The surface of the target that the binder covers is strongly acidic, with a few aromatic side chains set among the carboxylates. It is built from several helices and the loops that join them. The target is a DUF4274 domain-containing protein from Winogradskyella, and the binder is a 71-residue helical miniprotein. Every structure and every outcome described here is computed, and none has been measured in a laboratory.

Target sequence: MEHSIWNEFLNSASQGELYHSLMASNWDDNEYLLDWLKENPKIDKAIILAAYWMSEPYFAKQFKNADEVEEKESWYSDDFDFTEDIEKRYCSGFYKLNELECDPKNIELREGYDKSADRTIIDSDLKRVREIPKVMFEKLNGKRIGPIDHTLYTNGLPNSYYRRIEELFERYEIE

Starting binder sequence: MTKKEIIKELVIEFMAYAVKISKADWSEKIKLKKELRKKFPKDVRKILFRAAKEILKDPKEKELVKKAVKK

A model of the two together, with the target as the first chain:
């Protein structure tokens, strides 16, 4: 039910709308969107690259592998798997479309609020045991997507779609 | 305290974490995410997120929660 409304949006959305959906997402409560983006080979590389840097890859690199994460910081296991999987897919050429701009040094998450891939900051405070692949730092040239208007989205979903989810829950409770 | 009041207080605490995380640098963000996830398991966070959406529909409640979270 809820997933069919998500699918309607996701299947009809432009790459720019998907970029904004990612930026408006609550990462602790949006596995469906994140998995859908990751598994779709037709997603613009810029969206995936932005998602990668939003996933805090410098923390993932403090761990040798998934078993070490489960042993030492099990709360992070799902995030680790996501981050490493999109990195692997990105590096192997799974995502081929690139119409959008993404500069890892200047990913704007919110108006006036950026996420930086600056290695100097990352290195000084992280106990990394693996390196982030060089390709993940390379800028993607393309159309710049402007900052998101967060008032138009609720947890990654445009408000018109979100209201339809709410209406479904209201009908279900009545019945 | 009623169930409704308890849920509202949990929502306020949950949202305070979300706000702090969104503004934190990388090292503090990891620390806050760890604290949040240990305190509120995944299924609980989903419930609190939905509860927050319900509470924020009422403009009076939204303003009260914003003030409480900001503290």
């Amino acid at each position: 039910m809820e997933h069919s409304i998500w699918n309607e949006f996701l299947n009809s959305a432009s790459q720019g709308e998907l970029y904004h959906s990612l930026m408006a997402s609550n990462w602790d409560d949006n596995e469906y969107l994140l998995d859908w983006l990751k598994e779709n080979p037709k997603i613009d590389k810029a969206i995936i690259l932005a998602a990668y840097w939003m996933s805090e890859p410098y923390f993932a690199k403090q761990f040798k592998n998934a078993d070490e994460v489960e042993e030492k910081e099990s709360w992070y296991s799902d995030d680790f798997d996501f981050t490493e999987d999109i990195e692997k897919r990105y590096c192997s050429g799974f995502y081929k479309l690139n119409e959008l701009e993404c500069d890892p040094k200047n990913i704007e998450l919110r108006e006036g609020y950026d996420k930086s891939a600056d290695r100097t900051i990352i290195d000084s405070d992280l106990k990394r045991v693996r390196e982030i692949p060089k390709v993940m730092f390379e800028k993607l040239n393309g159309k710049r997507i402007g900052p998101i208007d967060h008032t138009l989205y609720t947890n990654g979903l445009p408000n018109s779609y979100y209201r339809r989810i709410e209406e479904l829950f209201e009908r279900y409770e009545i019945e | 305290m009623t169930k409704k009041e308890i849920i509202k207080e949990l929502v306020i605490e949950f949202m305070a974490y979300a706000v702090k995380i969104s503004k934190a640098d990388w090292s503090e963000k990891i620390k806050l995410k760890k604290e949040l996830r240990k305190k509120f398991p995944k299924d609980v966070r989903k419930i609190l997120f939905r509860a927050a959406k319900e509470i924020l529909k009422d403009p009076k409640e939204k303003e009260l929660v914003k003030k409480a979270v900001k503290k």

In the starting model, helices 2 and 3 of the binder make the contacts. On helix 2, the binder's W26 packs on the target's Y58 and L126, while I30 packs on E56, F59 and W75. Around them, the binder's K29, K34 and R37 form salt bridges with the target's E56, E73 and the pair D28 and D79. On helix 3, the binder's K42 pairs with the target's E31 and D78, R50 with E2, and K57 with E166. The binder's F49 lies against the target's N26 and N155, and K53 against T154.

## F49Y

This variant carries one mutation, F49Y on helix 3, and its predicted affinity is about level with the starting design, which remains the best design so far. The original F49 packs on the target's N26 and N155, and Y49 packs on the same two residues. The added hydroxyl finds no hydrogen bond in this model, which probably explains why so little changes.

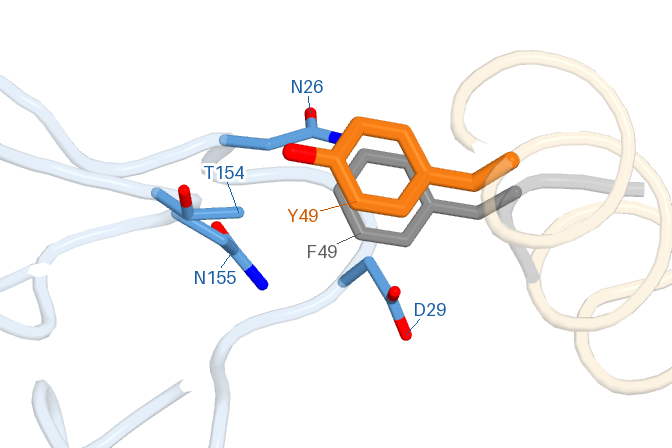
Close-up of F49Y, with the old side chain in gray, the new one in orange and the target's N26, D29, T154 and N155 in blue. Throughout, dashed lines are the polar contacts of just the one model drawn; the description keeps to bonds found in a majority of the models.

## S22R, I30F and R37E

The second variant combines S22R at the end of helix 1 with I30F and R37E on helix 2, and it shows a predicted loss against the best design so far, which is kept. Before the change, the binder's R37 bridges the target's D28 and D79 and also bonds to the backbone of W75. I30 packs on the target's E56, F59 and W75, and S22 only grazes Y113. The model gives the variant no dependable placement, so its new contacts cannot be read. A glutamate at 37 would probably be repelled by the two aspartates, although the three mutations are not separated.

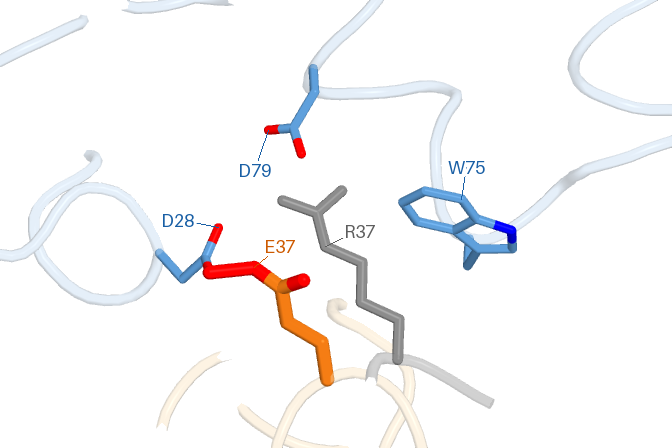
Close-up of R37E, with the target's D28, W75 and D79.

## K53F

Here the single mutation is K53F on helix 3, and the computed result is no clear change, so the best design so far stands. The binder's K53 packs on the target's T154, and F53 does the same. Elsewhere, the binder's I30 no longer packs on the target's E56. The lysine forms no salt bridge in the starting model, so replacing it probably gives up little.

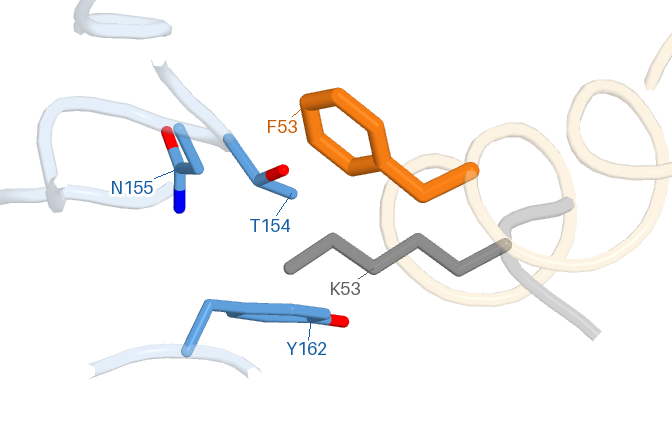
Close-up of K53F, with the target's T154, N155 and Y162.

## K34L, K42E and R45P

Three mutations come together in this variant, K34L on helix 2 with K42E and R45P on helix 3, and the combined effect is computed to be unfavorable. The best design so far is unchanged. In it, the binder's K34 bridges the target's E73 and packs on W75, K42 bridges E31 and D78, and R45 comes only loosely near D28. The variant has no trustworthy pose. All three mutations remove positive charge facing an acidic surface, which likely contributes to the loss, but the share of each is unknown.

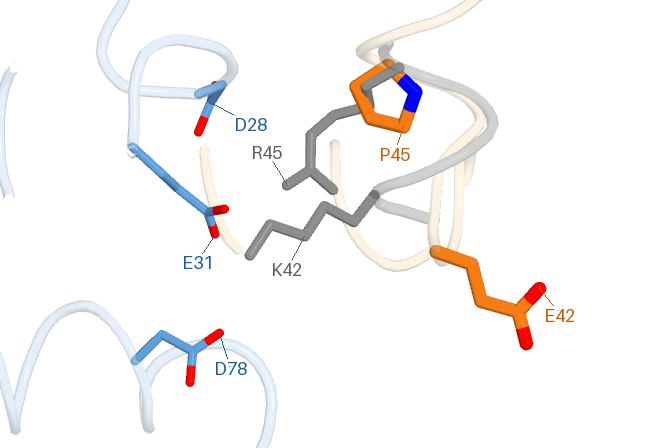
Close-up of K42E and R45P, laid onto the earlier design's pose, with the target's D28, E31 and D78.

## K34M and K46I

This variant pairs K34M on helix 2 with K46I on helix 3, and its predicted affinity falls, leaving the best design so far in place. The binder's K34 holds a salt bridge with the target's E73 and packs on W75, while K46 makes only slight contact with D29 and E31. Methionine could still offer a greasy surface to W75, but it cannot pair with E73. That missing charge is a plausible reason for the loss, though K46I may share in it, and the modelled position of the variant is uncertain.

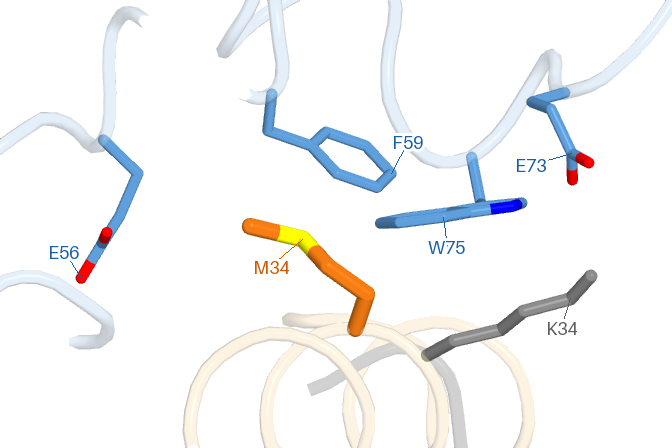
Close-up of K34M, with the target's E56, F59, E73 and W75.

## K33Q and K34E

With K33Q and K34E side by side on helix 2, the predicted effect is negative, and the best design so far is retained. Both original lysines of the binder pack on the target's W75, and K34 also bridges E73. No reliable arrangement emerges for the variant. Glutamate at 34 would place like charges near each other at E73, a likely source of trouble, while the part played by K33Q stays unresolved.

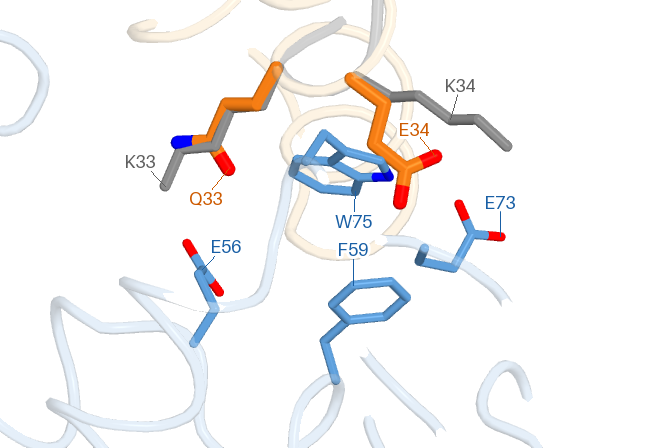
Close-up of K34E and K33Q, laid onto the earlier design's pose, with the target's E56, F59, E73 and W75.

## W26Y, F49Y and K53R

This variant joins W26Y on helix 2 to F49Y and K53R on helix 3, and it brings a large predicted gain, becoming the best design so far. The binder's W26 packs on the target's Y58 and L126, whereas Y26 packs on F59 and L126 and bonds to the backbone of F59. Y49 keeps N26, adds packing on D28 and D29, and hydrogen-bonds to D28. R53 gives up T154 for a salt bridge with D29 and a hydrogen bond to Y162. The binder's R45 now packs on D28, while I30 loses its packing on E56. The added polar and charged contacts probably help. F49Y alone made no clear difference, so the gain depends on the other mutations or on the combination.

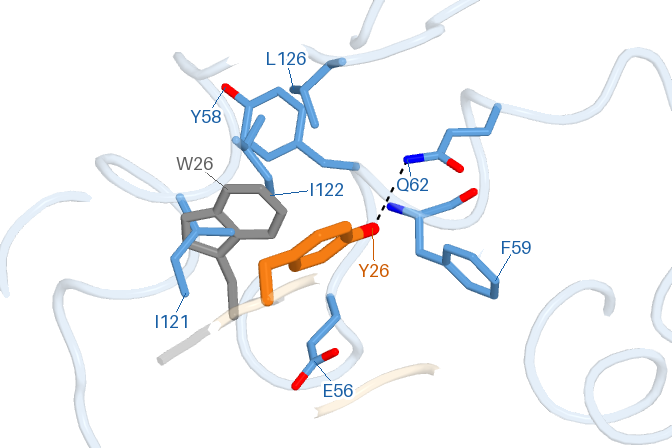
Close-up of W26Y, with the target's E56, Y58, F59, Q62, I121, I122 and L126.

## I30L and R37L

Two helix 2 mutations, I30L and R37L, are made together, and the result is a large predicted loss, so the best design so far is kept. There, the binder's I30 packs on the target's F59 and W75, and R37 bridges D28 and D79 while bonding to the backbone of W75. The variant is not placed with confidence. Leucine at 37 is uncharged and cannot answer the two aspartates, which is the likelier problem, since I30L is a mild change. The pair is not tested apart.

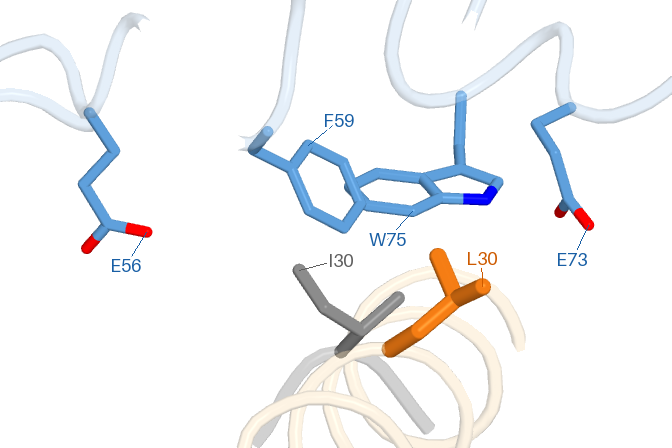
Close-up of I30L, with the target's E56, F59, E73 and W75.

## Y49M and R53F

On helix 3, Y49M and R53F together cause predicted affinity to fall sharply, and the best design so far does not change. The binder's Y49 packs on the target's N26, D28 and D29 and bonds to D28, but M49 keeps only N26 and D29. R53 bridges D29 and bonds to Y162, whereas F53 merely packs on T154 and Y162. The binder's R45 also loses its packing and salt bridge with D28, and K33 its packing on W75. The loss of polar and charged partners for the target's aspartates probably matters most.

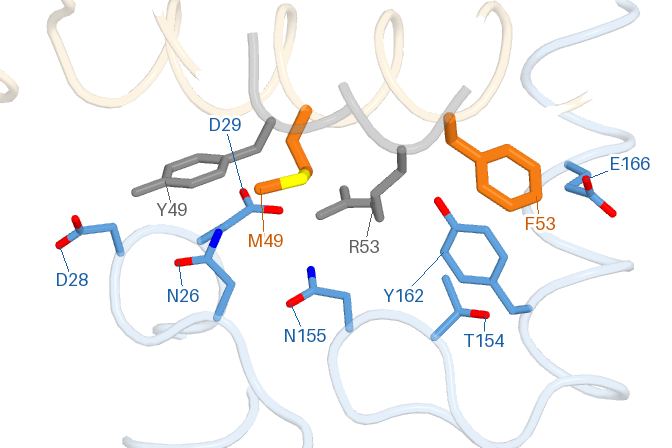
Close-up of R53F and Y49M, with the target's N26, D28, D29, T154, N155, Y162 and E166.

## K29M

K29M on helix 2 stands alone in this variant, and predicted affinity holds steady, so the best design so far stays as it is. The binder's K29 forms a salt bridge with the target's E56, while M29 has only faint contact with E56 and K115. The binder's Y26 gains packing on D123. The bridge to E56 therefore appears to add little in this model.

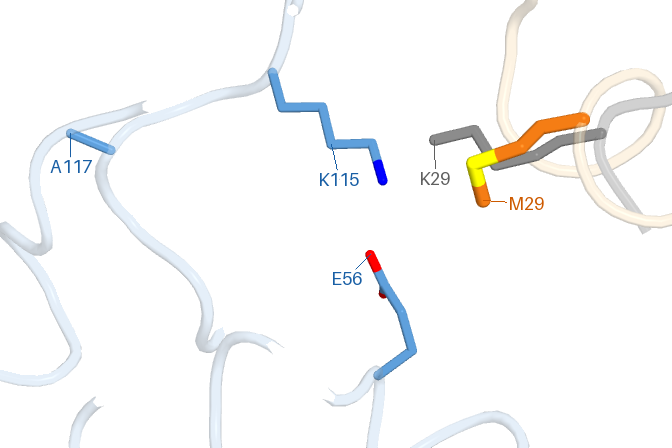
Close-up of K29M, with the target's E56, K115 and A117.

## I30K, Y49A and V65F

This variant sets I30K on helix 2, Y49A on helix 3 and V65F on helix 4, and together they are computed to be strongly unfavorable. The best design so far remains. In it, the binder's I30 packs on the target's F59 and W75, Y49 packs on N26, D28 and D29 and bonds to D28, and V65 has no lasting contact with the target. The variant's pose is unreliable. Alanine at 49 is too small to replace the tyrosine's contacts, a likely part of the loss, but the three effects cannot be divided.

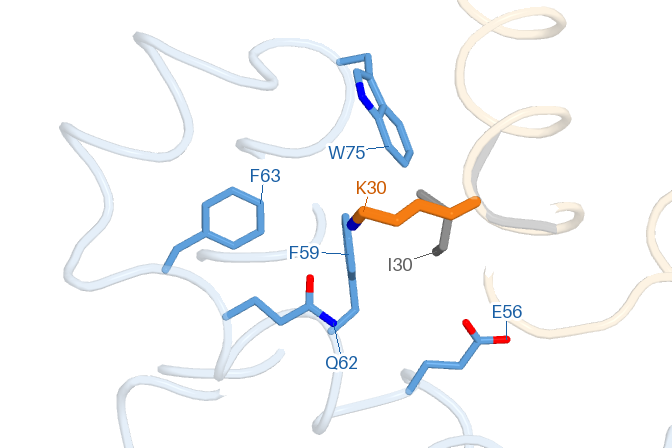
Close-up of I30K, laid onto the earlier design's pose, with the target's E56, F59, Q62, F63 and W75.

## F14L

The one mutation here is F14L on helix 1, and it gives a predicted gain, so this variant becomes the best design so far. Neither the binder's F14 nor L14 has a settled contact with the target. The interface contacts do not explain the improvement.

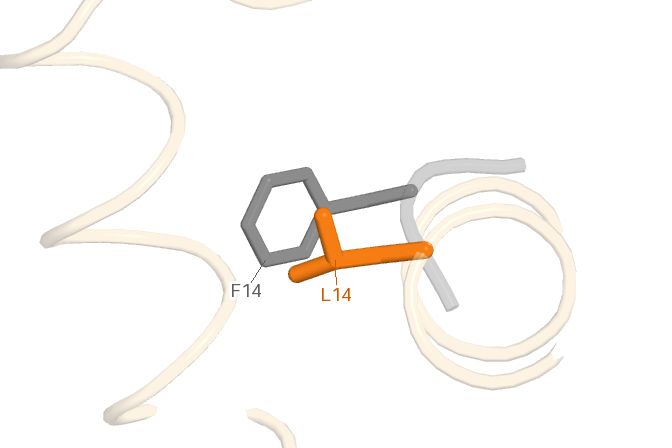
Close-up of F14L, with no target residue near enough to be drawn.

## D43E

D43E, a single mutation on helix 3, leaves predicted affinity essentially where it was, and the best design so far is not replaced. Neither side chain has a lasting contact with the target. Both are acidic and differ only modestly in length, which fits the flat result.

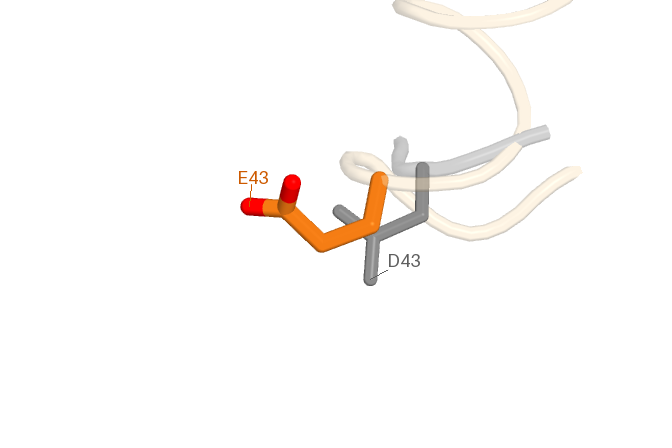
Close-up of D43E, with no target residue near enough to be drawn.

## R45N

A single helix 3 mutation, R45N, produces a large predicted loss, and the best design so far is kept. The binder's R45 packs on the target's D28 and forms a salt bridge with it. The model cannot place the N45 variant dependably. Asparagine is shorter and uncharged, so it probably fails to replace that bridge, and here no other mutation clouds the result.

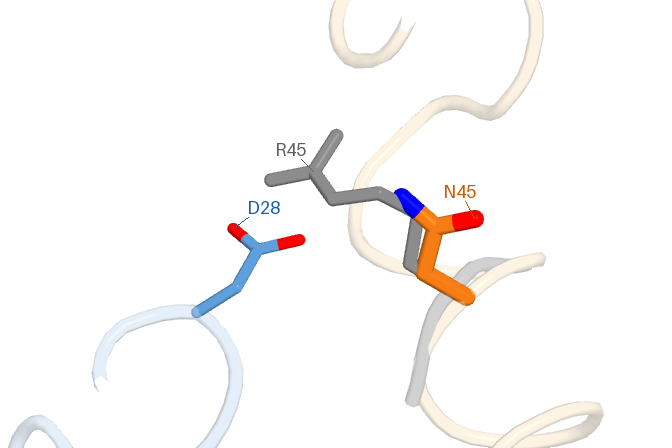
Close-up of R45N, laid onto the earlier design's pose, with the target's D28.

## V11A and L36A

V11A on helix 1 and L36A on helix 2 enter together, and predicted affinity rises, making this variant the best design so far. The binder's V11 has no steady contact with the target before or after the change, and L36 gives up only a marginal one with D28. Elsewhere, the binder's D25 now packs on the target's K115 and forms a salt bridge with it. That new pairing may help, but the contacts do not show how either alanine brings it about.

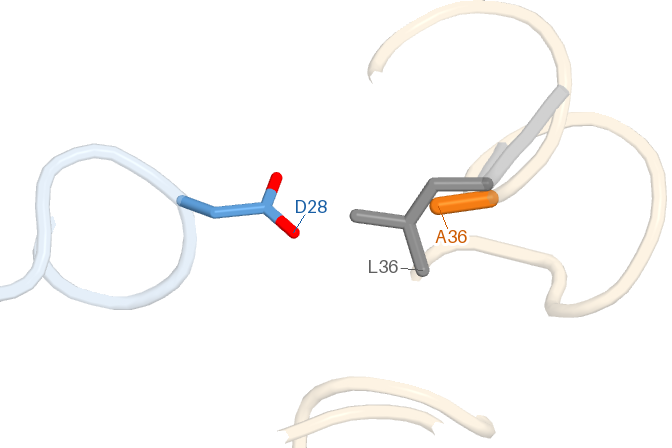
Close-up of L36A, with the target's D28.

## V19F, K23R and E54A

Combining V19F and K23R on helix 1 with E54A on helix 3 yields a large predicted loss, and the best design so far holds. The binder's V19 and K23 lie at the margin of the interface, near the target's Y113, with K23 also near K115. E54 sits close to the like-charged E166, so removing it might have been expected to help. The variant has no firm pose, and the earlier contacts do not account for so large a drop.

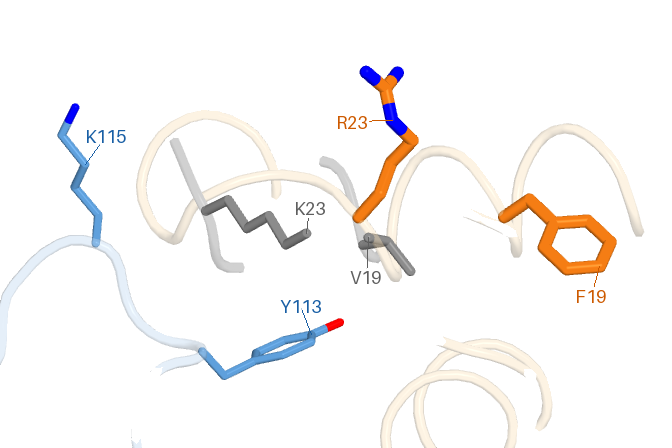
Close-up of K23R and V19F, laid onto the earlier design's pose, with the target's Y113 and K115.

## R37E, R45F and K57T

This variant carries R37E on helix 2 with R45F and K57T on helix 3, and the predicted effect is heavily negative. The best design so far is retained. Its R37 bridges the target's D28 and D79, its R45 bridges D28, and its K57 bridges E166. No confident placement is found for the variant. Each mutation removes a positive charge that faces an acidic partner, a likely common cause, although their separate weights are unknown.

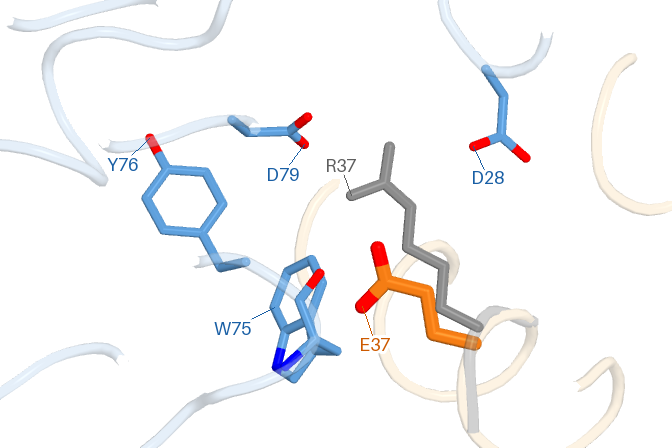
Close-up of R37E, laid onto the earlier design's pose, with the target's D28, W75, Y76 and D79.

## S22L, Y26W and Y49F

The mutations here are S22L on helix 1, Y26W on helix 2 and Y49F on helix 3, and together they bring a steep predicted loss, so the best design so far is unchanged. In it, the binder's S22 bonds to the target's Y113, Y26 packs on Y58, F59, I122 and L126 and bonds to the backbone of F59, and Y49 bonds to D28. The variant's pose is not reliable. Leucine and phenylalanine cannot make side-chain hydrogen bonds, which probably contributes, but the mutations are not isolated.

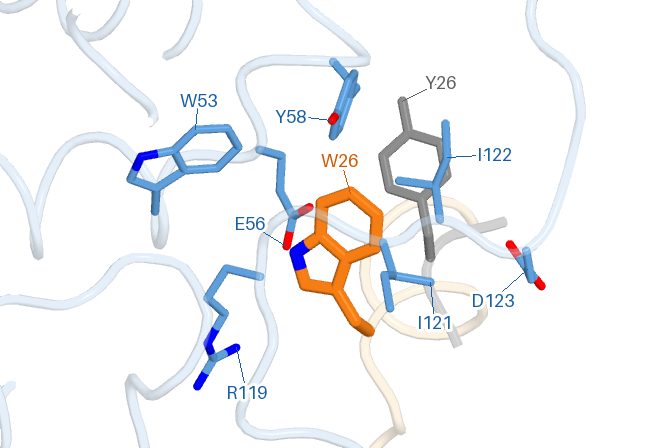
Close-up of Y26W, laid onto the earlier design's pose, with the target's W53, E56, Y58, R119, I121, I122 and D123.

## The resulting design

The best design overall is the variant that added V11A and L36A. It also carries F14L, W26Y, F49Y and K53R, and its predicted gain over the starting design is large.

Final binder sequence: MTKKEIIKELAIELMAYAVKISKADYSEKIKLKKEARKKFPKDVRKILYRAAREILKDPKEKELVKKAVKK

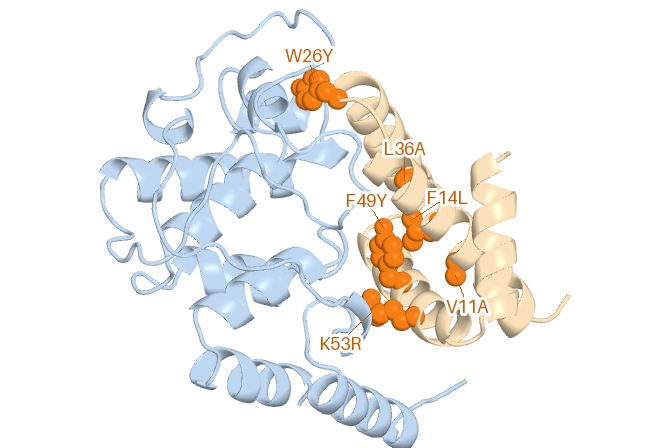
The whole final complex, with the target in pale blue, the binder in pale orange and the side chains that differ from the start as orange spheres.

## What this target wants from a binder

The predictions favor a binder that meets the target's acidic surface with well-placed positive charge. The clearest case is position 45, where arginine faces the target's D28 and the single change to asparagine is computed to be very costly. Position 37 also appears to need arginine, for D28 and D79, and position 34 lysine, for E73. Every replacement tried at these two positions accompanies a predicted loss, but always alongside other mutations. Lysines at 42 and 57 fit the same pattern on thinner evidence. Not every charge counts equally, since K29 can become methionine with no clear predicted cost.

Between the charges, the predictions favor isoleucine at 30 against the target's F59 and W75, and tyrosine at 26 over its hydrophobic patch, although neither position is tested alone. Tyrosine at 49 and arginine at 53 appear to work as part of a set that reaches D28, D29 and Y162. At the start, F49Y and K53F each change little by themselves, so the value of these positions seems to depend on their surroundings.

Away from the interface, F14L is predicted to help by itself, and V11A with L36A to help as a pair, for reasons the contacts do not reveal. What the predictions advise against is acidic or uncharged side chains opposite the target's carboxylates, above all at 45, and, more tentatively, the loss of the polar groups at 22 and 49.